# Reading the interface of a CinA minibinder

Our starting design is an 89-residue minibinder that lays its first strand alongside a strand of the target, the competence/damage-inducible domain protein CinA from Mobiluncus.

Target sequence: MSEAVPVDDLATKALGKLTERGMSISCAESLTGGLLADAFVRIPGASQTFRGGVVTYTNEMKTAVLSVSSELLRTNTAYDPQVAQQMSTAVREMFHSDFALSTTGVAGPGPDEGVAPGKGFVSLTTPQGTEVQAIDQPGTRAEIRVAFVRAALELLVSYLG

Starting design: MSEEERRRRLEYDERKYEELADKRDRRMREAGVDEPLPDGTQRFLLDDDGNVYFLNGSLMLTAEEYREFARIDFSLEGSDFRRRYRRRR

Computed backbone of the complex, before any changes:
Amino acid sequence: MSEAVPVDDLATKALGKLTERGMSISCAESLTGGLLADAFVRIPGASQTFRGGVVTYTNEMKTAVLSVSSELLRTNTAYDPQVAQQMSTAVREMFHSDFALSTTGVAGPGPDEGVAPGKGFVSLTTPQGTEVQAIDQPGTRAEIRVAFVRAALELLVSYLG
Amino acid sequence: MSEEERRRRLEYDERKYEELADKRDRRMREAGVDEPLPDGTQRFLLDDDGNVYFLNGSLMLTAEEYREFARIDFSLEGSDFRRRYRRRR
């Protein structure tokens, strides 16, 4: 039996590593609806590194706010690695941060655009480029939203080593 | 869509899945990359055109190949075909 690392432990570790390096981070969320930003904000001292984020919940707002390609959203849906990449790339520029995370996926309980609950992507954009992780985590809507937050933080912690 | 048409699409999807999965696996072996992560969890790099690379920078799938592979993977969700394919490897 394996145990998931608590979100607060991951966030604390990530913020600590960023502080040590003097680096900043922002985030762009969809299904997580602000839970990723909150995971950073609730850790004391977060303002040293976390600059903020946006929630672009609808496809129209992904285009309007983050310039995500409307054609990409139309042809591939929001549940696509390039959508995640464009979200994190745009928010990184918007907040002038060194890194940016993004989350996009189906929280459920029903499918969306033919995509099953729990499927989607998280991404990390850095000065080196964009790393994406595909997610397939079944569960309730609440469990899935938290699973995406955890996955984004795990990607970040892994990257920071 | 008729039953016959649906059957033809499934057969096409299964053949194309094998082709693309074999291509990815060959590229993985040629690049010296270890096995993919269990349960389909996978990290990768993207370029601006949507081409997908292993983390060491070697090509995994072109944008066109990845789009088709992702569509087919969803189309085969819930079937035992993917398990049977993995057993043959």

All structures and binding changes here are computed predictions, not experimental observations.

The binder's Gln42 and Phe44 form backbone hydrogen bonds with the target's Ala134 and Val132. Binder Phe44 and Leu46 rest against target Pro81 and Val132, while Phe74, on the binder's second helix, meets a target loop at Gly114 and Val115.

## 1. Leu46Ile + Phe74Trp + Glu77Asp

Would dropping this design from the panel mean missing a better binder?

Prediction: Yes, it binds better. Ile46 keeps leucine's contacts and adds packing and a backbone hydrogen bond with target Thr130, perhaps because branched isoleucine suits strands. Trp74 trades the target's Gly114 for Lys119 and Phe121, and Asp77, in the third helix, forms a salt bridge with that lysine. We cannot divide the credit, and all three edits carry forward.

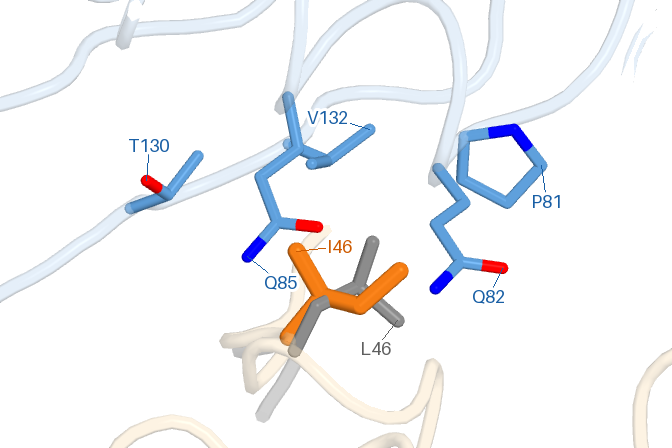
Leu46Ile beside target Pro81, Thr130 and Val132, with the old side chain gray, the new one orange and target residues blue. In every panel, a dashed line is a polar contact in that particular model; some don't hold up in repeat predictions, and the text doesn't count them.

## 2. Ile46Pro + Leu55Ile

Are these edits likely to compromise the binder's hold?

Prediction: Yes, severely, and no reliable pose emerges. Proline lacks the amide hydrogen used in strand pairing, so it plausibly disrupts the binder's first strand. The loop edit at 55, where leucine rests on target Glu131, may also contribute.

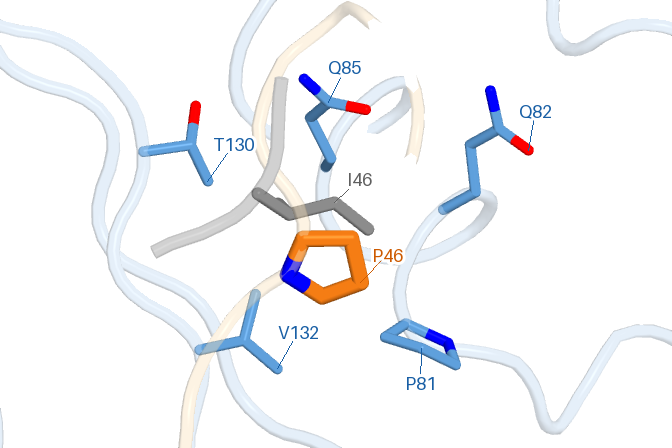
Ile46Pro laid onto the earlier design's pose, near target Gln85, Thr130 and Val132.

## 3. Trp74Phe + Leu76Pro

Does this pair make a better or a worse binder?

Prediction: A far better one. Phe74 keeps tryptophan's partners, adds target Gly120 and forms a backbone hydrogen bond with target Ala116. Pro76 only grazes the target, but may stiffen its own loop, helping to position Phe74. Although binder Asp77 loses its salt bridge, this becomes the best design so far.

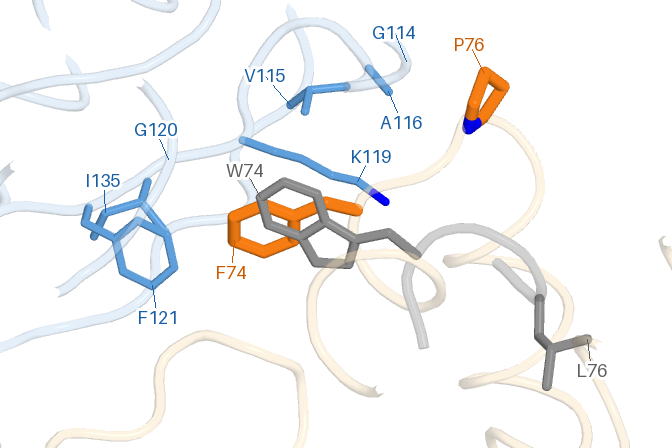
Trp74Phe + Leu76Pro among target Val115, Ala116, Lys119, Gly120 and Phe121.

## 4. Phe44Tyr + Arg82Met

Is this variant worse at binding than the best design so far?

Prediction: Yes, far worse. Tyr44 maintains strand pairing but loses target Phe121; its hydroxyl may suit this nonpolar patch poorly. In the binder's third helix, neutral Met82 gives up arginine's salt bridge to target Asp136. Either loss could be responsible.

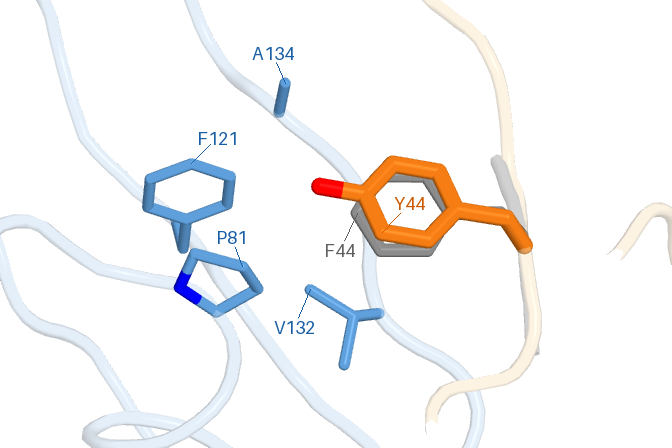
Phe44Tyr beside target Pro81, Phe121 and Val132.

## 5. Phe74Trp + Gly78Asn

Do these edits raise, lower or preserve binding?

Prediction: They lower it sharply. Trp74 retains the packing but loses the backbone bond to target Ala116, and binder Arg82 loses its salt bridge. Asn78 makes no lasting contact where glycine brushed target Lys119. Since tryptophan appears in an earlier improvement, bulk at 74 alone is a doubtful explanation.

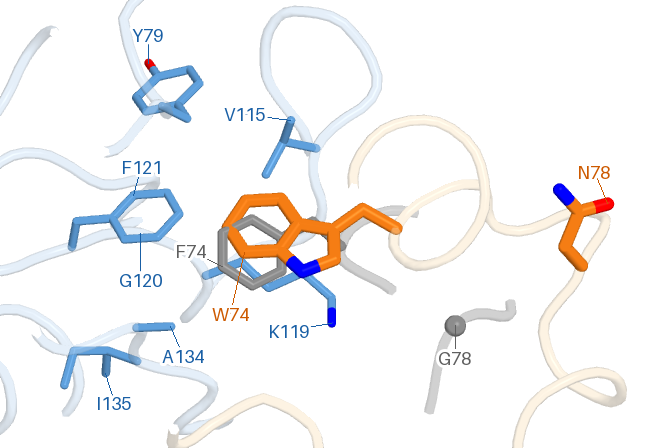
Phe74Trp + Gly78Asn near target Val115, Lys119 and Phe121.

## 6. Gly40Ile + Asp47Asn

How does affinity change with this pair?

Prediction: It holds roughly steady. Ile40, in a loop, loses glycine's backbone bond to target Ile135, while Asn47, like aspartate, only skims target Gln85. These flanks of the paired strand seem tolerant, but neither edit is kept.

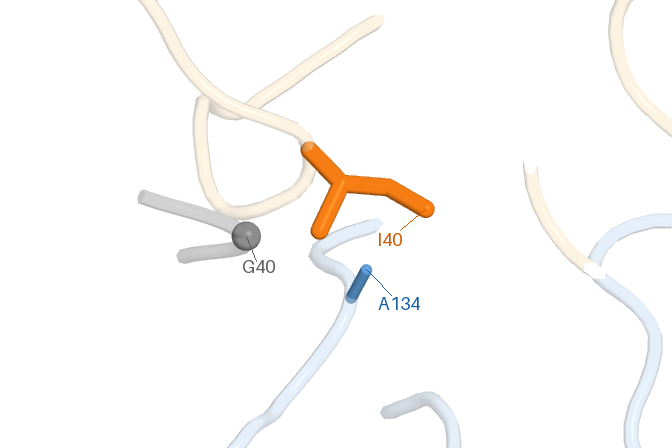
Gly40Ile beside target Ala134.

## 7. Ile46Phe + Gly78Asn

Would we miss a better binder by discarding this design?

Prediction: No, binding declines steeply, with no trustworthy pose. An aromatic ring may crowd isoleucine's site between the target's helix and strand. Yet Asn78 also appears in design 5, so we cannot single out Phe46.

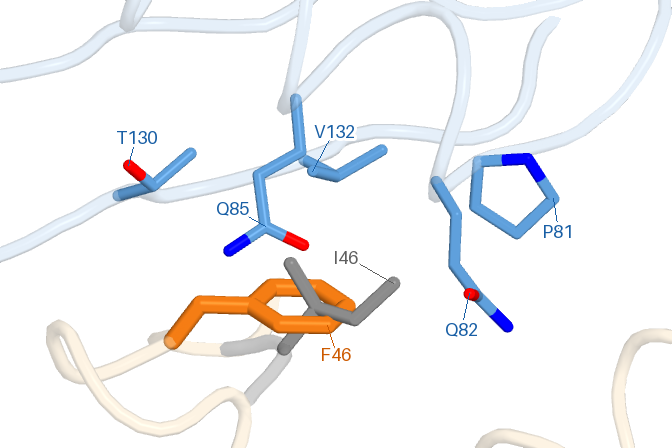
Ile46Phe with target Pro81, Gln82, Gln85, Thr130 and Val132.

## 8. Leu45Pro + Ile46Glu

Would these edits loosen the binder's grip?

Prediction: Yes, drastically, and the pose becomes uncertain. Proline, replacing a leucine that rests on target Glu131, probably distorts the strand. Glutamate brings a charge where isoleucine packs against the target's nonpolar Pro81 and Val132.

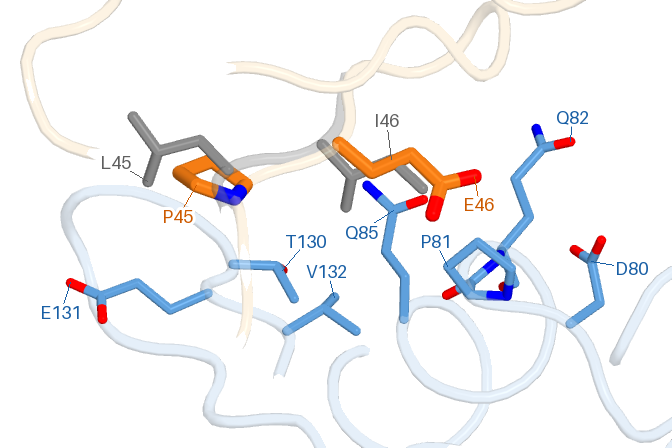
Leu45Pro + Ile46Glu laid onto the earlier design's pose, near target Pro81, Glu131 and Val132.

## 9. Asp39Tyr + Phe74Met + Ser79Tyr

Do we get a better or a worse binder here?

Prediction: A worse one. Met74 trades the target's Gly120 for its Tyr79 and keeps the backbone bond to Ala116. Binder Tyr39, in a loop, finds no steady partner. At binder position 79, in the third helix, tyrosine forfeits serine's hydrogen bond to target Lys119, a plausible cost.

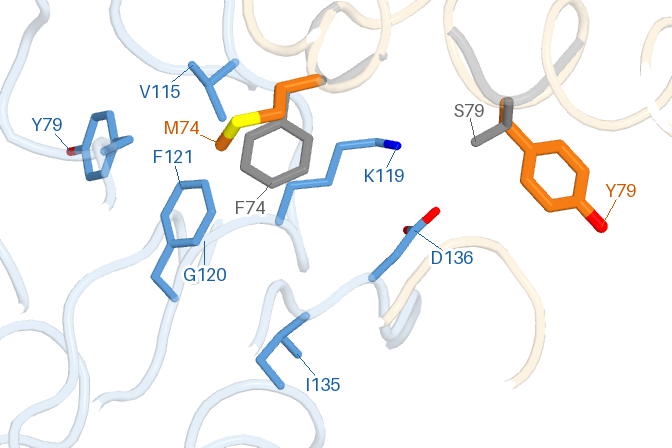
Phe74Met + Ser79Tyr near target Tyr79, Val115, Lys119 and Phe121.

## 10. Leu45Ser + Phe74Tyr

Does this variant bind less well than the best design so far?

Prediction: Yes, much less well. Tyr74 keeps its contacts and adds a hydrogen bond to the backbone of target Gly120. But small Ser45 leaves target Glu131, and binder Ile46 loses its grip on target Thr130 and Val132. A loosened strand seems the likelier cause.

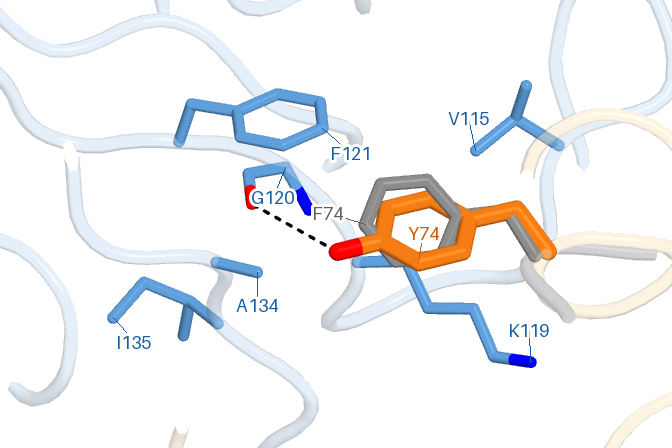
Phe74Tyr beside target Val115, Lys119, Gly120 and Phe121.

## 11. Gln42Lys + Ile46Ala

Is binding raised, lowered or preserved?

Prediction: It is greatly lowered. Lys42 preserves the backbone bond to target Ala134. Ala46 retains only a backbone bond to target Gln85, losing all of isoleucine's packing and its pairing with target Thr130. A methyl group is probably too small here.

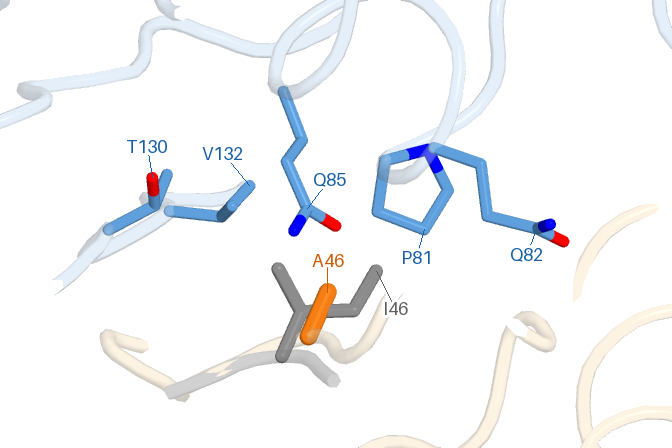
Ile46Ala facing target Pro81, Gln85, Thr130 and Val132.

## 12. Asp39Leu + Phe74Met

What happens to affinity with these edits?

Prediction: It rises. Flexible, nonpolar Met74 again reaches target Tyr79 while holding Val115, Lys119 and Phe121. Leu39 makes no steady contact, though it removes a negative charge near target Asp136. The contrast with design 9 suggests that one or both tyrosines introduced there do harm. Both edits join the best design so far.

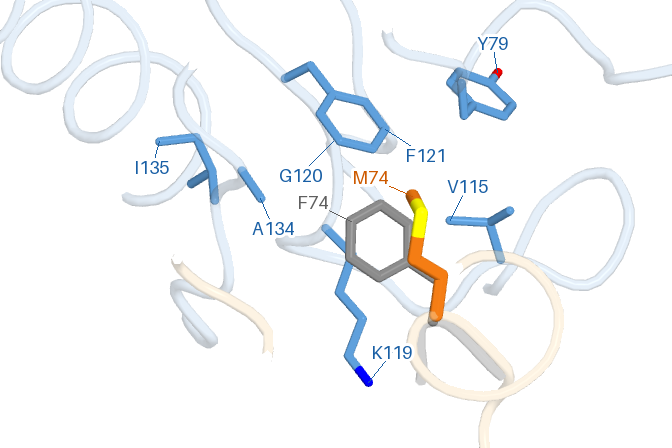
Phe74Met among target Tyr79, Val115, Lys119 and Phe121.

## 13. Leu45Lys + Asp49Glu + Ser79Asp

If we set this design aside, do we miss a better binder?

Prediction: No, binding declines. Lys45 gives up leucine's packing on target Glu131 without forming a salt bridge, and loop residue 49 still just brushes target Gln82. Asp79 gains a salt bridge to target Lys119 but sits near target Asp136, where repulsion may offset the gain.

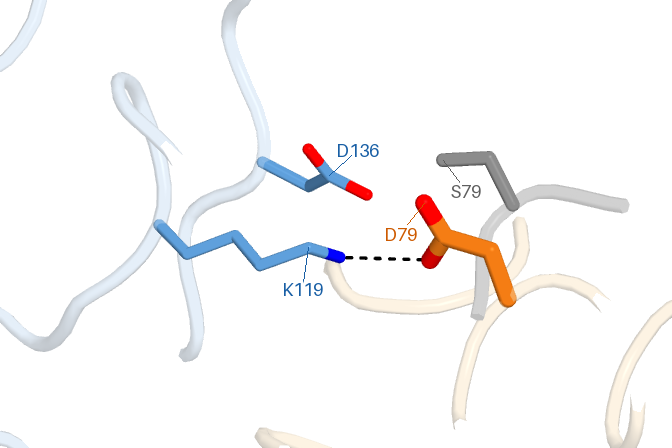
Ser79Asp near target Lys119 and Asp136.

## 14. Ile46Leu + Asp49His

Is this pair likely to weaken the hold?

Prediction: Unlikely; it stays about the same. Leu46 loses packing on target Thr130 but keeps the backbone pairing, and His49 remains peripheral. Either aliphatic isomer appears to fit at 46, which cautions against crediting isoleucine for design 1. Neither edit is kept.

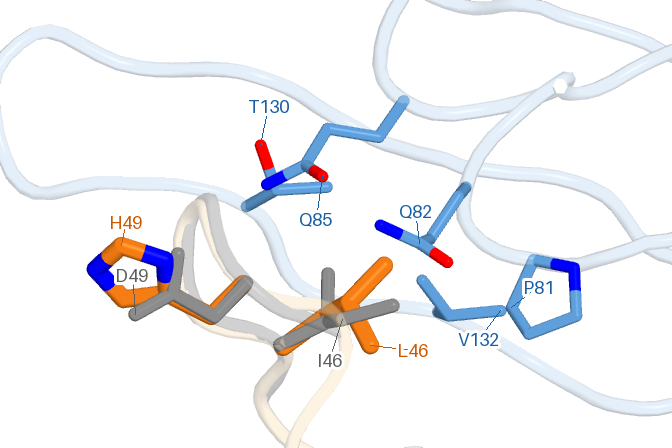
Ile46Leu + Asp49His near target Pro81, Gln82, Gln85 and Val132.

## 15. Gln42Asn + Met74Val + Arg82Lys

Is the result a better or a worse binder?

Prediction: A worse one. Asn42 keeps its backbone bond, but shorter Val74 misses target Tyr79, and Lys82, though positive, does not reproduce arginine's salt bridge to target Asp136. Binder Phe44 and Tyr66 also lose target Phe121. Reach may matter at both 74 and 82.

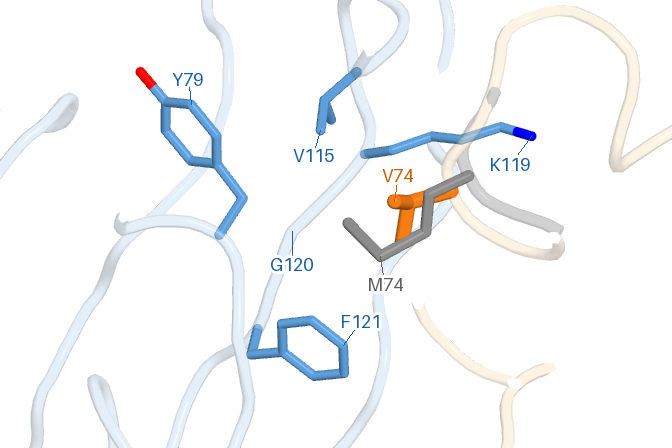
Met74Val with target Tyr79, Val115, Lys119 and Phe121.

## 16. Arg43Val + Gly50Leu + Asp73Trp

Does this variant bind more weakly than the best design so far?

Prediction: Yes, far more weakly, with no dependable pose. Valine cannot replace Arg43's hydrogen bond to target Ser158 and may not reach target Leu155. Leu50 adds bulk in the second strand, and Trp73 replaces a helix residue whose backbone bonds to target Lys119. We cannot tell which matters most.

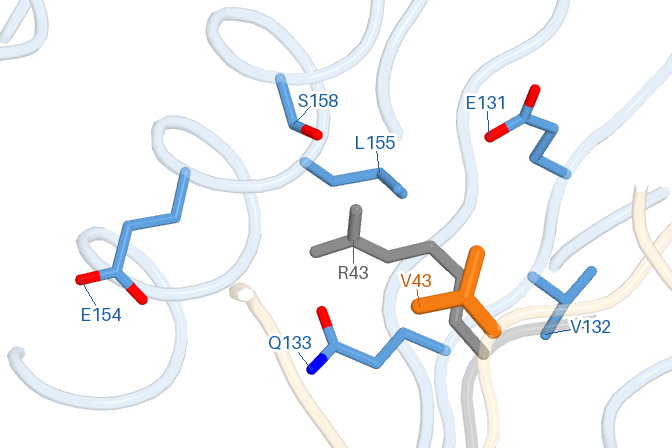
Arg43Val near target Gln133, Leu155 and Ser158.

## What this target wants

The best overall is design 12, predicted to bind far better than the start, with a confidently modelled interface. It carries Asp39Leu + Leu46Ile + Phe74Met + Leu76Pro + Glu77Asp.

Final design: MSEEERRRRLEYDERKYEELADKRDRRMREAGVDEPLPLGTQRFLIDDDGNVYFLNGSLMLTAEEYREFARIDMSPDGSDFRRRYRRRR

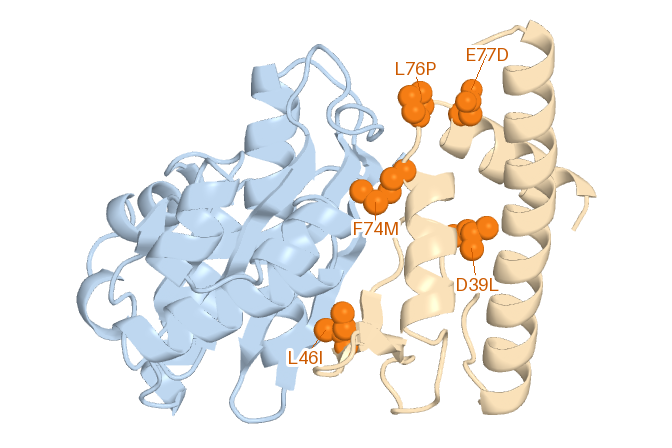
The final complex, with the target pale blue, the binder pale orange and side chains that differ from the start as orange spheres.

Because the edits come in groups, preferences at single positions are inferences. The predictions favor an intact binder strand paired with target Thr130 to Ala134, carrying Arg43, Phe44, Leu45 and isoleucine or leucine at 46. They disfavor proline in this strand, polar residues at 45, and tiny, charged or aromatic side chains at 46.

Against the target's Val115, Lys119 and Phe121, they favor methionine or phenylalanine at binder position 74, with Pro76 nearby. In the binder's third helix, they favor keeping Gly78, Ser79 for its hydrogen bond to target Lys119, and Arg82 for its salt bridge to target Asp136. They argue against chasing a new polar contact at the cost of nonpolar packing along the strand.